The target was the type I-E CRISPR-associated protein Cse2/CasB.

Target sequence: MSPNIAIITNRCILRLYNDGSPNKAALSSLRTSNSVVSKKATAIWPLLFEVMPEKLLSKNGKPTYAEIAIFTSLRAYAVYQQGKENPAFVDIFRKDYDYNSARLFRVLSRLRQDETIREALDRRVEAVLASSNIDFVCRSLIHLIDILKSNQNVTKIDFAHLALDLYDYQFGYEGARRISLRWGQEYFYVNDKVQDK

Starting nanobody (VHH), numbered sequentially along the chain: QVKLEESGGGSVQAGGSLRLSCAASGHGVYIEEVGWFRQVPGKEREGVARIDRHRGDTWYADSVRDRFTISQDNAKNTVYLQMNSLKLEDTAIYYCTLEIITEDNPDESIDVWGQGTQVTVSS

All structures and binding outcomes described here were computed, not measured.

Binding after Gly28Asn/Val29Phe/Arg55Phe was predicted to be far weaker than that of the starting design, which remained the parent. In the parent, Gly28 of CDR1 formed a backbone-to-backbone hydrogen bond with target Phe93, and Val29 only grazed target Ile92 and Phe93. Arg55 of CDR2 made a salt bridge with target Asp168, which a phenylalanine cannot do, and a backbone hydrogen bond to target Arg182. The lost charge and the added bulk in CDR1 were both plausible causes, but the mutant could not be placed reliably on the target.

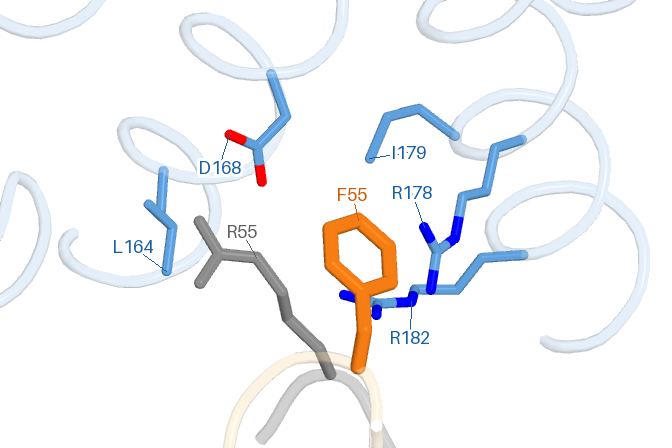
Arg55Phe is shown near target Leu164, Asp168, Arg178 and Arg182, with the old side chain in gray, the new one in orange and target residues in blue. Throughout, dashed lines are the polar contacts of just the one model drawn; the description keeps to bonds found in a majority of the models.

Per the model, Val29Phe/Tyr30Asn/Thr102Asp/Glu103Asn probably lowered affinity by a wide margin. Tyr30 of CDR1 had rested against target Ile7, Ile92, Phe93 and His161 and hydrogen-bonded to that histidine. In CDR3, Glu103 had contacted target Phe93 and paired with target Arg94, whereas Thr102 was peripheral. A small polar asparagine would cover little of the mostly hydrophobic surface under the tyrosine, although no convincing complex emerged and no single change could be blamed.

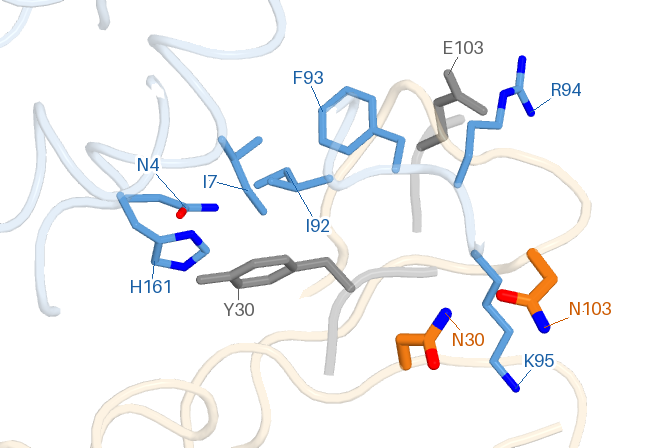
Tyr30Asn and Glu103Asn are shown with target Ile7, Ile92, Phe93, Arg94 and His161.

Gly28Ile/Glu32Asp/Pro106Val was of interest because it severely impaired predicted binding. The mutant had no well-defined binding mode. Binder Glu32 had hydrogen-bonded to target Asn4, and Pro106 of CDR3 had leaned on target Arg11. A branched isoleucine may have disfavored the backbone shape that let binder Gly28 bond to target Phe93, and the shorter aspartate may have lacked reach, but these effects were not separated.

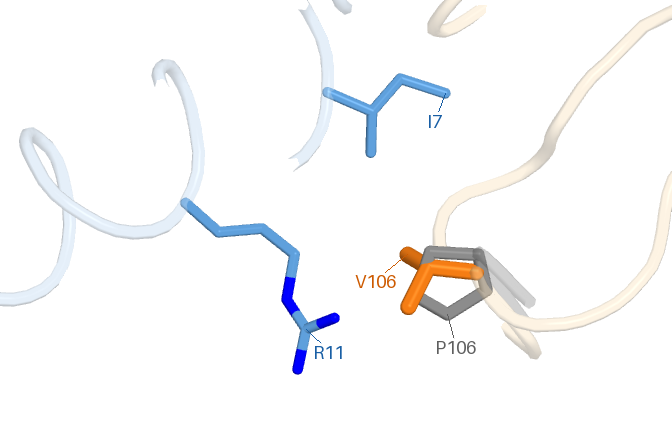
Pro106Val is shown beside target Ile7 and Arg11, with the mutant laid onto the parent's pose.

The Tyr30Val/Arg55Lys/Ile101Leu mutant looked like a large step backward in the predictions. Two changes were chemically mild: lysine kept the positive charge at binder position 55, and leucine kept the hydrophobic character of Ile101, a CDR3 residue that had touched target Met1 and Ile7. Valine, however, removed both the ring and the hydroxyl of binder Tyr30. That made it the likeliest cause, though there was no dependable structure against which to check.

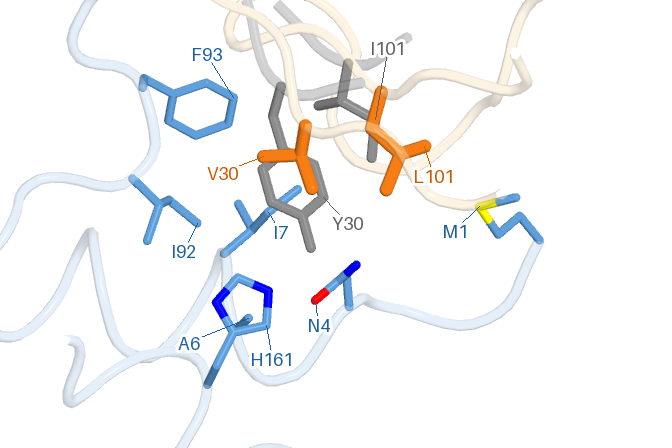
Tyr30Val and Ile101Leu are shown with target Met1, Ile7, Ile92, Phe93 and His161.

For the Glu32Arg mutant, binding was expected to be stronger than the parent's. This CDR1 position hydrogen-bonded to target Asn4 both before and after the charge reversal, as is possible with an amide that can donate or accept. Elsewhere, binder Arg55 gained a hydrogen bond to target Ser2, suggesting that the benefit was partly indirect, through a better fit against the target's N-terminus. The mutant became the parent.

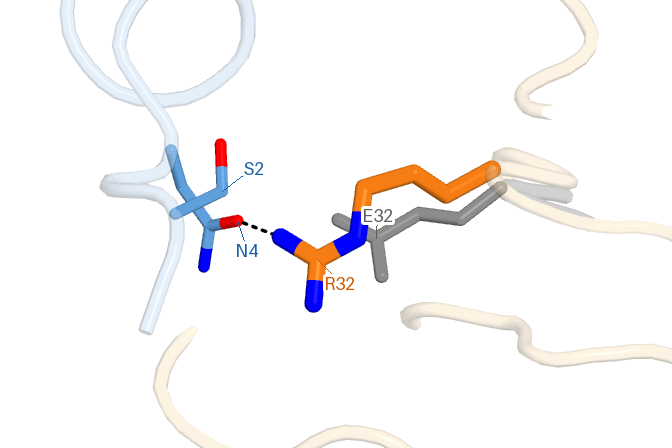
Glu32Arg is shown with target Ser2 and Asn4.

The His27Tyr/His54Gln/Thr102Phe/Glu103Asp mutant's computed affinity decreased, and the parent was kept. Tyr27 in CDR1 gained packing against target Arg94. In CDR2, however, His54 had contacted target Tyr99 and His161, and glutamine retained only the latter. Binder position 102 remained marginal, and Asp103 still met target Phe93. Losing the contact between the histidine and target Tyr99 may have outweighed the new packing.

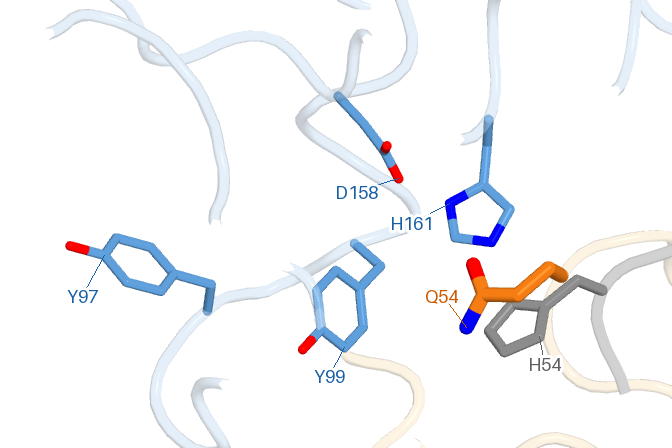
His54Gln is shown with target Tyr97, Tyr99, Asp158 and His161.

Modelled binding after His27Asp/Arg53Ile/Asn105Asp was stronger. Binder His27 had only brushed target Phe93 and Lys95, whereas aspartate formed a salt bridge with target Arg94, lay against target Lys95 and hydrogen-bonded to its backbone. A carboxylate suited this basic stretch of loop and offered the most evident explanation. In CDR2, Ile53 lightly touched target Tyr99, where the parent's arginine had no persistent contact, and His54 gained a backbone hydrogen bond to target Arg182. Binder position 105 stayed out of steady contact. All three changes were carried forward.

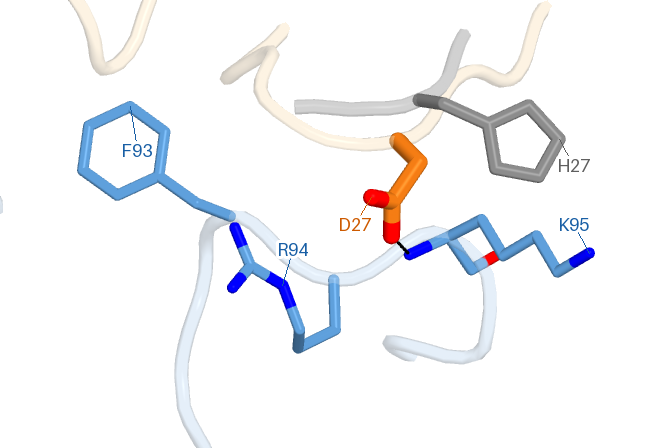
His27Asp is shown with target Phe93, Arg94 and Lys95.

According to the model, Asp27His/Gly28Tyr/Ile101Val probably reduced affinity. Restoring histidine at binder position 27 removed the salt bridge with target Arg94 and the contacts with target Lys95, the likely source of the decline. Binder Tyr28 kept the backbone bond to target Phe93 and added packing against target Arg94, so glycine was not strictly required for that bond. Binder Val101 still reached target Ile7. None of the changes was retained.

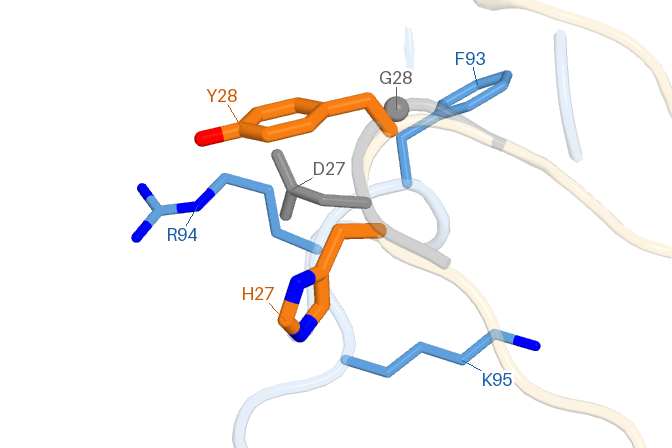
Asp27His and Gly28Tyr are shown with target Phe93, Arg94 and Lys95.

Pro106Glu merited attention because it left predicted binding about where it was. The CDR3 proline had simply rested on target Arg11, while glutamate formed a salt bridge with that residue and also contacted target Ile7 and Phe93. The added contacts did not account for the flat result; the cost of desolvating a charge or loosening the loop may have offset them. The parent kept its proline.

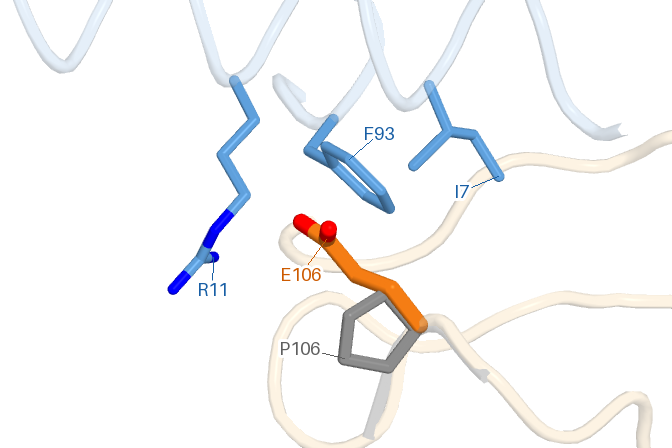
Pro106Glu is shown with target Ile7, Arg11 and Phe93.

The Gly26Arg/Tyr30Arg/Arg32Asn mutant appeared, by computation, to be a major setback. No credible bound arrangement was found. In the parent, Gly26 merely skirted target Phe93, Arg94 and Lys95, and Arg32 no longer held a steady contact, leaving Tyr30 as the only firmly engaged residue of the three. Arginine in its place would bring charge to a largely nonpolar patch, and binder Arg26 might also have been repelled by the basic target loop.

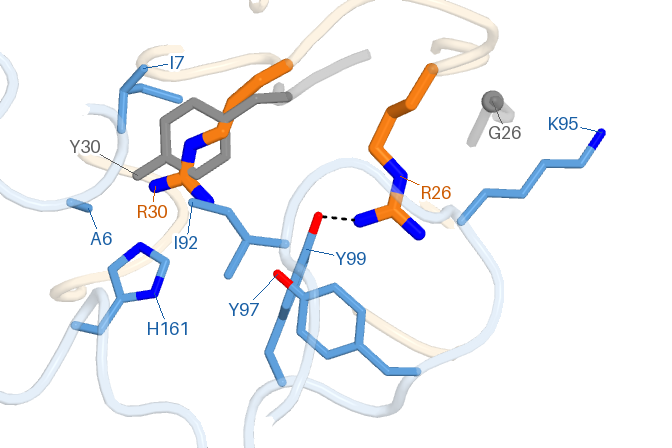
Tyr30Arg and Gly26Arg are shown with target Ile7, Ile92, Lys95, Tyr97, Tyr99 and His161.

For Asp27Phe/Val29Tyr/Tyr30Asn/Glu103Trp, binding was expected to be much weaker than the parent's. The changes removed both binder carboxylates that paired with target Arg94, at positions 27 and 103, along with the Tyr30 ring, and enlarged the marginal Val29. Three new aromatic side chains evidently did not compensate. The mutant's position on the target was too uncertain for new contacts to be assigned.

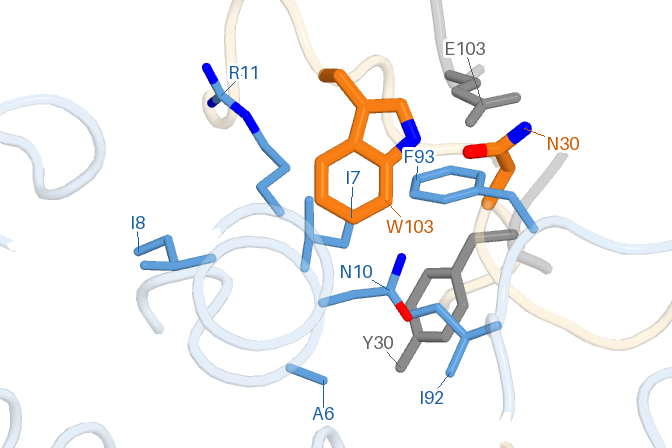
Tyr30Asn and Glu103Trp are shown near target Ile7, Arg11, Ile92 and Phe93, with the mutant laid onto the parent's pose.

The Asp27Ser mutant's predicted affinity fell, and aspartate was retained. Serine made only glancing contact with target Phe93, giving up the salt bridge to target Arg94 and the hydrogen bond and packing with target Lys95. The backbone bond between binder His54 and target Arg182 also disappeared. This single change isolated the value of binder Asp27 and suggested that a small polar side chain was insufficient without the carboxylate.

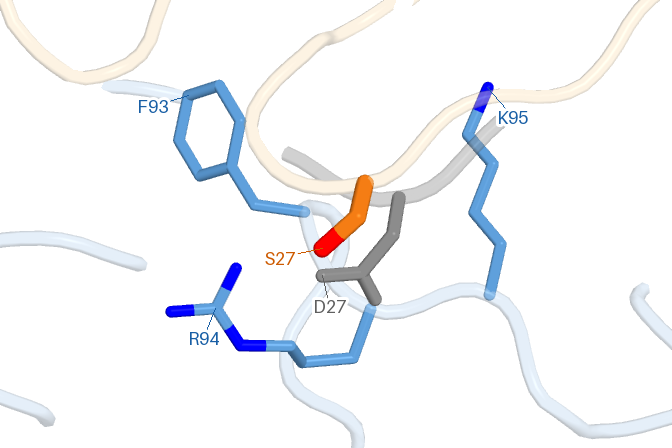
Asp27Ser is shown with target Phe93, Arg94 and Lys95.

Binding after Tyr30Phe was computed to be weaker. The ring still sat against target Ile7, Ile92 and Phe93, but both the hydrogen bond and the packing with target His161 were lost, as was the bond from binder Arg55 to target Ser2. The decline was milder than in the multiple mutants with nonaromatic residues here. This suggested that the ring helped seat the binder while the hydroxyl added a useful polar link, and tyrosine stayed in the parent.

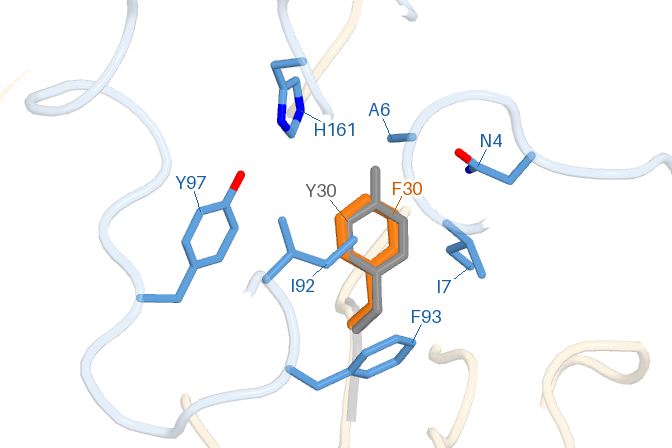
Tyr30Phe is shown with target Ile7, Ile92, Phe93 and His161.

Per the model, Glu99Thr/Pro106Val/Glu108Lys/Ser109Thr probably raised affinity. Among these CDR3 changes, Val106 exchanged the proline's contact with target Arg11 for packing against target Ile7 and a backbone hydrogen bond to target Asn4. Removing proline frees a backbone amide and relaxes the loop, which may have helped, although glutamate here had brought no gain and valine had not rescued Gly28Ile/Glu32Asp/Pro106Val. Binder Thr109 grazed target Met1, binder positions 99 and 108 remained without lasting contacts, and framework Asn77 gained a hydrogen bond to the backbone of target Tyr99. No change could be credited alone, and all four passed into the new parent.

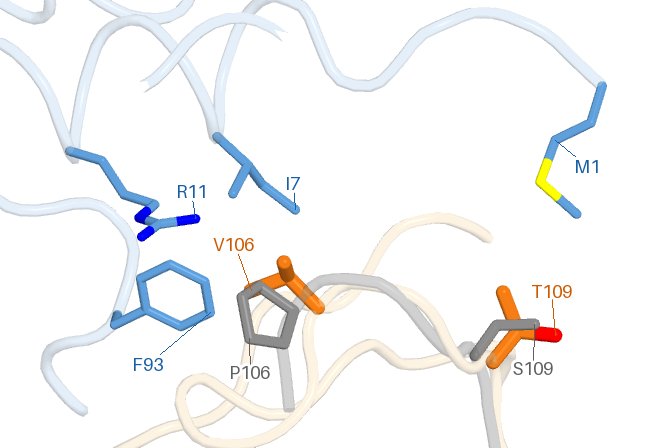
Pro106Val and Ser109Thr are shown with target Met1, Ile7, Arg11 and Phe93.

Gly26Arg/Asp27Leu/Tyr30Asn/His54Arg was informative because it greatly weakened modelled binding. In the parent, His54 nestled against target Tyr97, Tyr99 and His161, with a hydrogen bond to the last and a backbone bond to target Arg182. A long, charged arginine may have fitted that site poorly. The mutant also lacked the Asp27 carboxylate and the Tyr30 side chain, each already shown to matter, and added a positive charge beside the basic target loop. It yielded no trustworthy complex and was not kept.

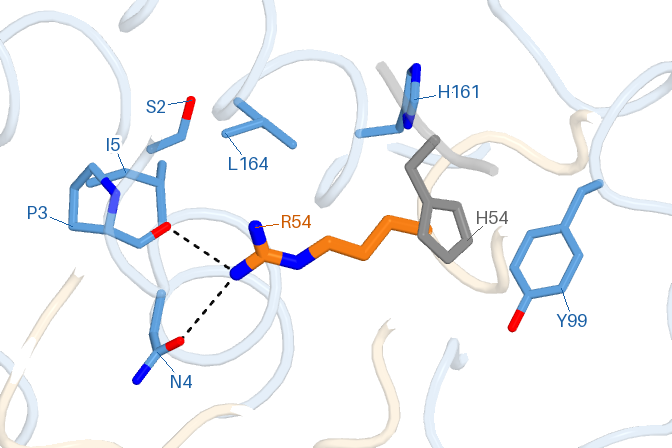
His54Arg is shown with target Ser2, Asn4, Tyr99, His161 and Leu164.

The Asp27His/Ile53Pro/Thr102Glu mutant's affinity was predicted to decrease. Binder His27 this time touched and hydrogen-bonded to target Arg94, but lacked the salt bridge and the contacts with target Lys95. Binder Ile53 had by now settled against target Tyr99, whereas proline only skimmed target Asn100, and Glu102 remained peripheral. Framework Asn77 also lost its packing with target Tyr99 and its bonds to the backbone of target Tyr97 and Tyr99. A looser hold along this target loop probably explained the result.

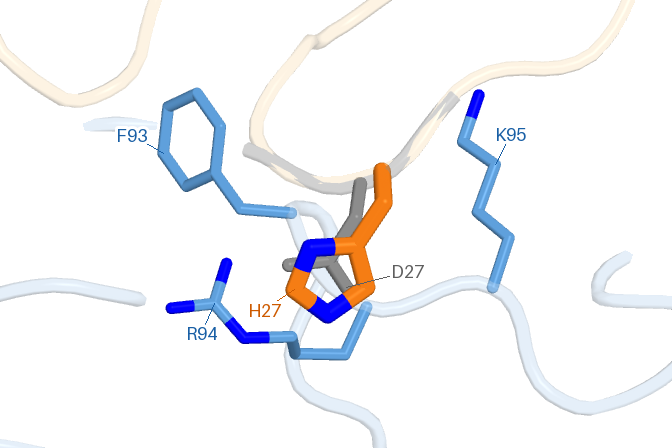
Asp27His is shown with target Phe93, Arg94 and Lys95.

The best design overall therefore carried His27Asp/Glu32Arg/Arg53Ile/Glu99Thr/Asn105Asp/Pro106Val/Glu108Lys/Ser109Thr. It was predicted to bind far better than the starting nanobody, and its interface was modelled with confidence.

Final sequence: QVKLEESGGGSVQAGGSLRLSCAASGDGVYIREVGWFRQVPGKEREGVARIDIHRGDTWYADSVRDRFTISQDNAKNTVYLQMNSLKLEDTAIYYCTLTIITEDDVDKTIDVWGQGTQVTVSS

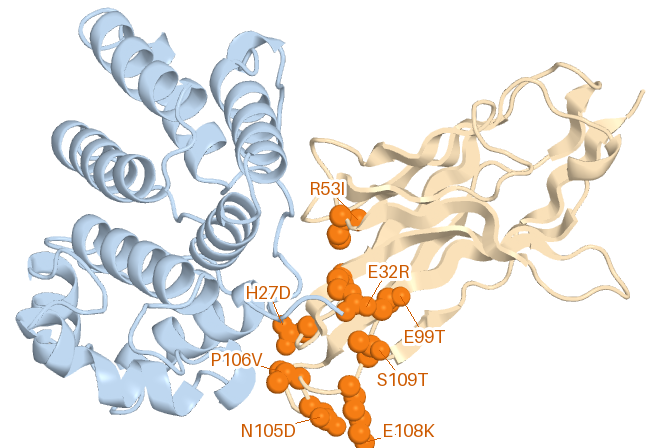
The final complex is shown with the target in pale blue, the binder in pale orange and the side chains that differ from the start as orange spheres.

Taken together, the predictions favored a binder that gripped the target loop from Ile92 to Tyr99 along with nearby target Ile7 and His161. The best-supported preferences were in CDR1: tyrosine at position 30, with its ring on the hydrophobic patch and its hydroxyl available to target His161, and aspartate at position 27, facing target Arg94 and Lys95. Arginine was also preferred to glutamate at binder position 32, although its direct contact did not persist.

Support for the other positions came mainly from modelled contacts and combined changes. It favored binder Gly28 against the backbone of target Phe93, Ile53 and His54 against target Tyr99, and framework Asn77 along the adjoining target backbone. Binder Arg55, Asp57 and Glu103 supplied charges complementary to target Asp168, Arg178 and Arg94, respectively, while the aliphatic Ile101 and Val106 of CDR3 covered target Ile7. The predictions argued against replacing binder Tyr30, removing the charge at binder position 27 or altering several established contacts at once, and they gave no reason to assume that an extra salt bridge or a larger side chain would in itself strengthen binding.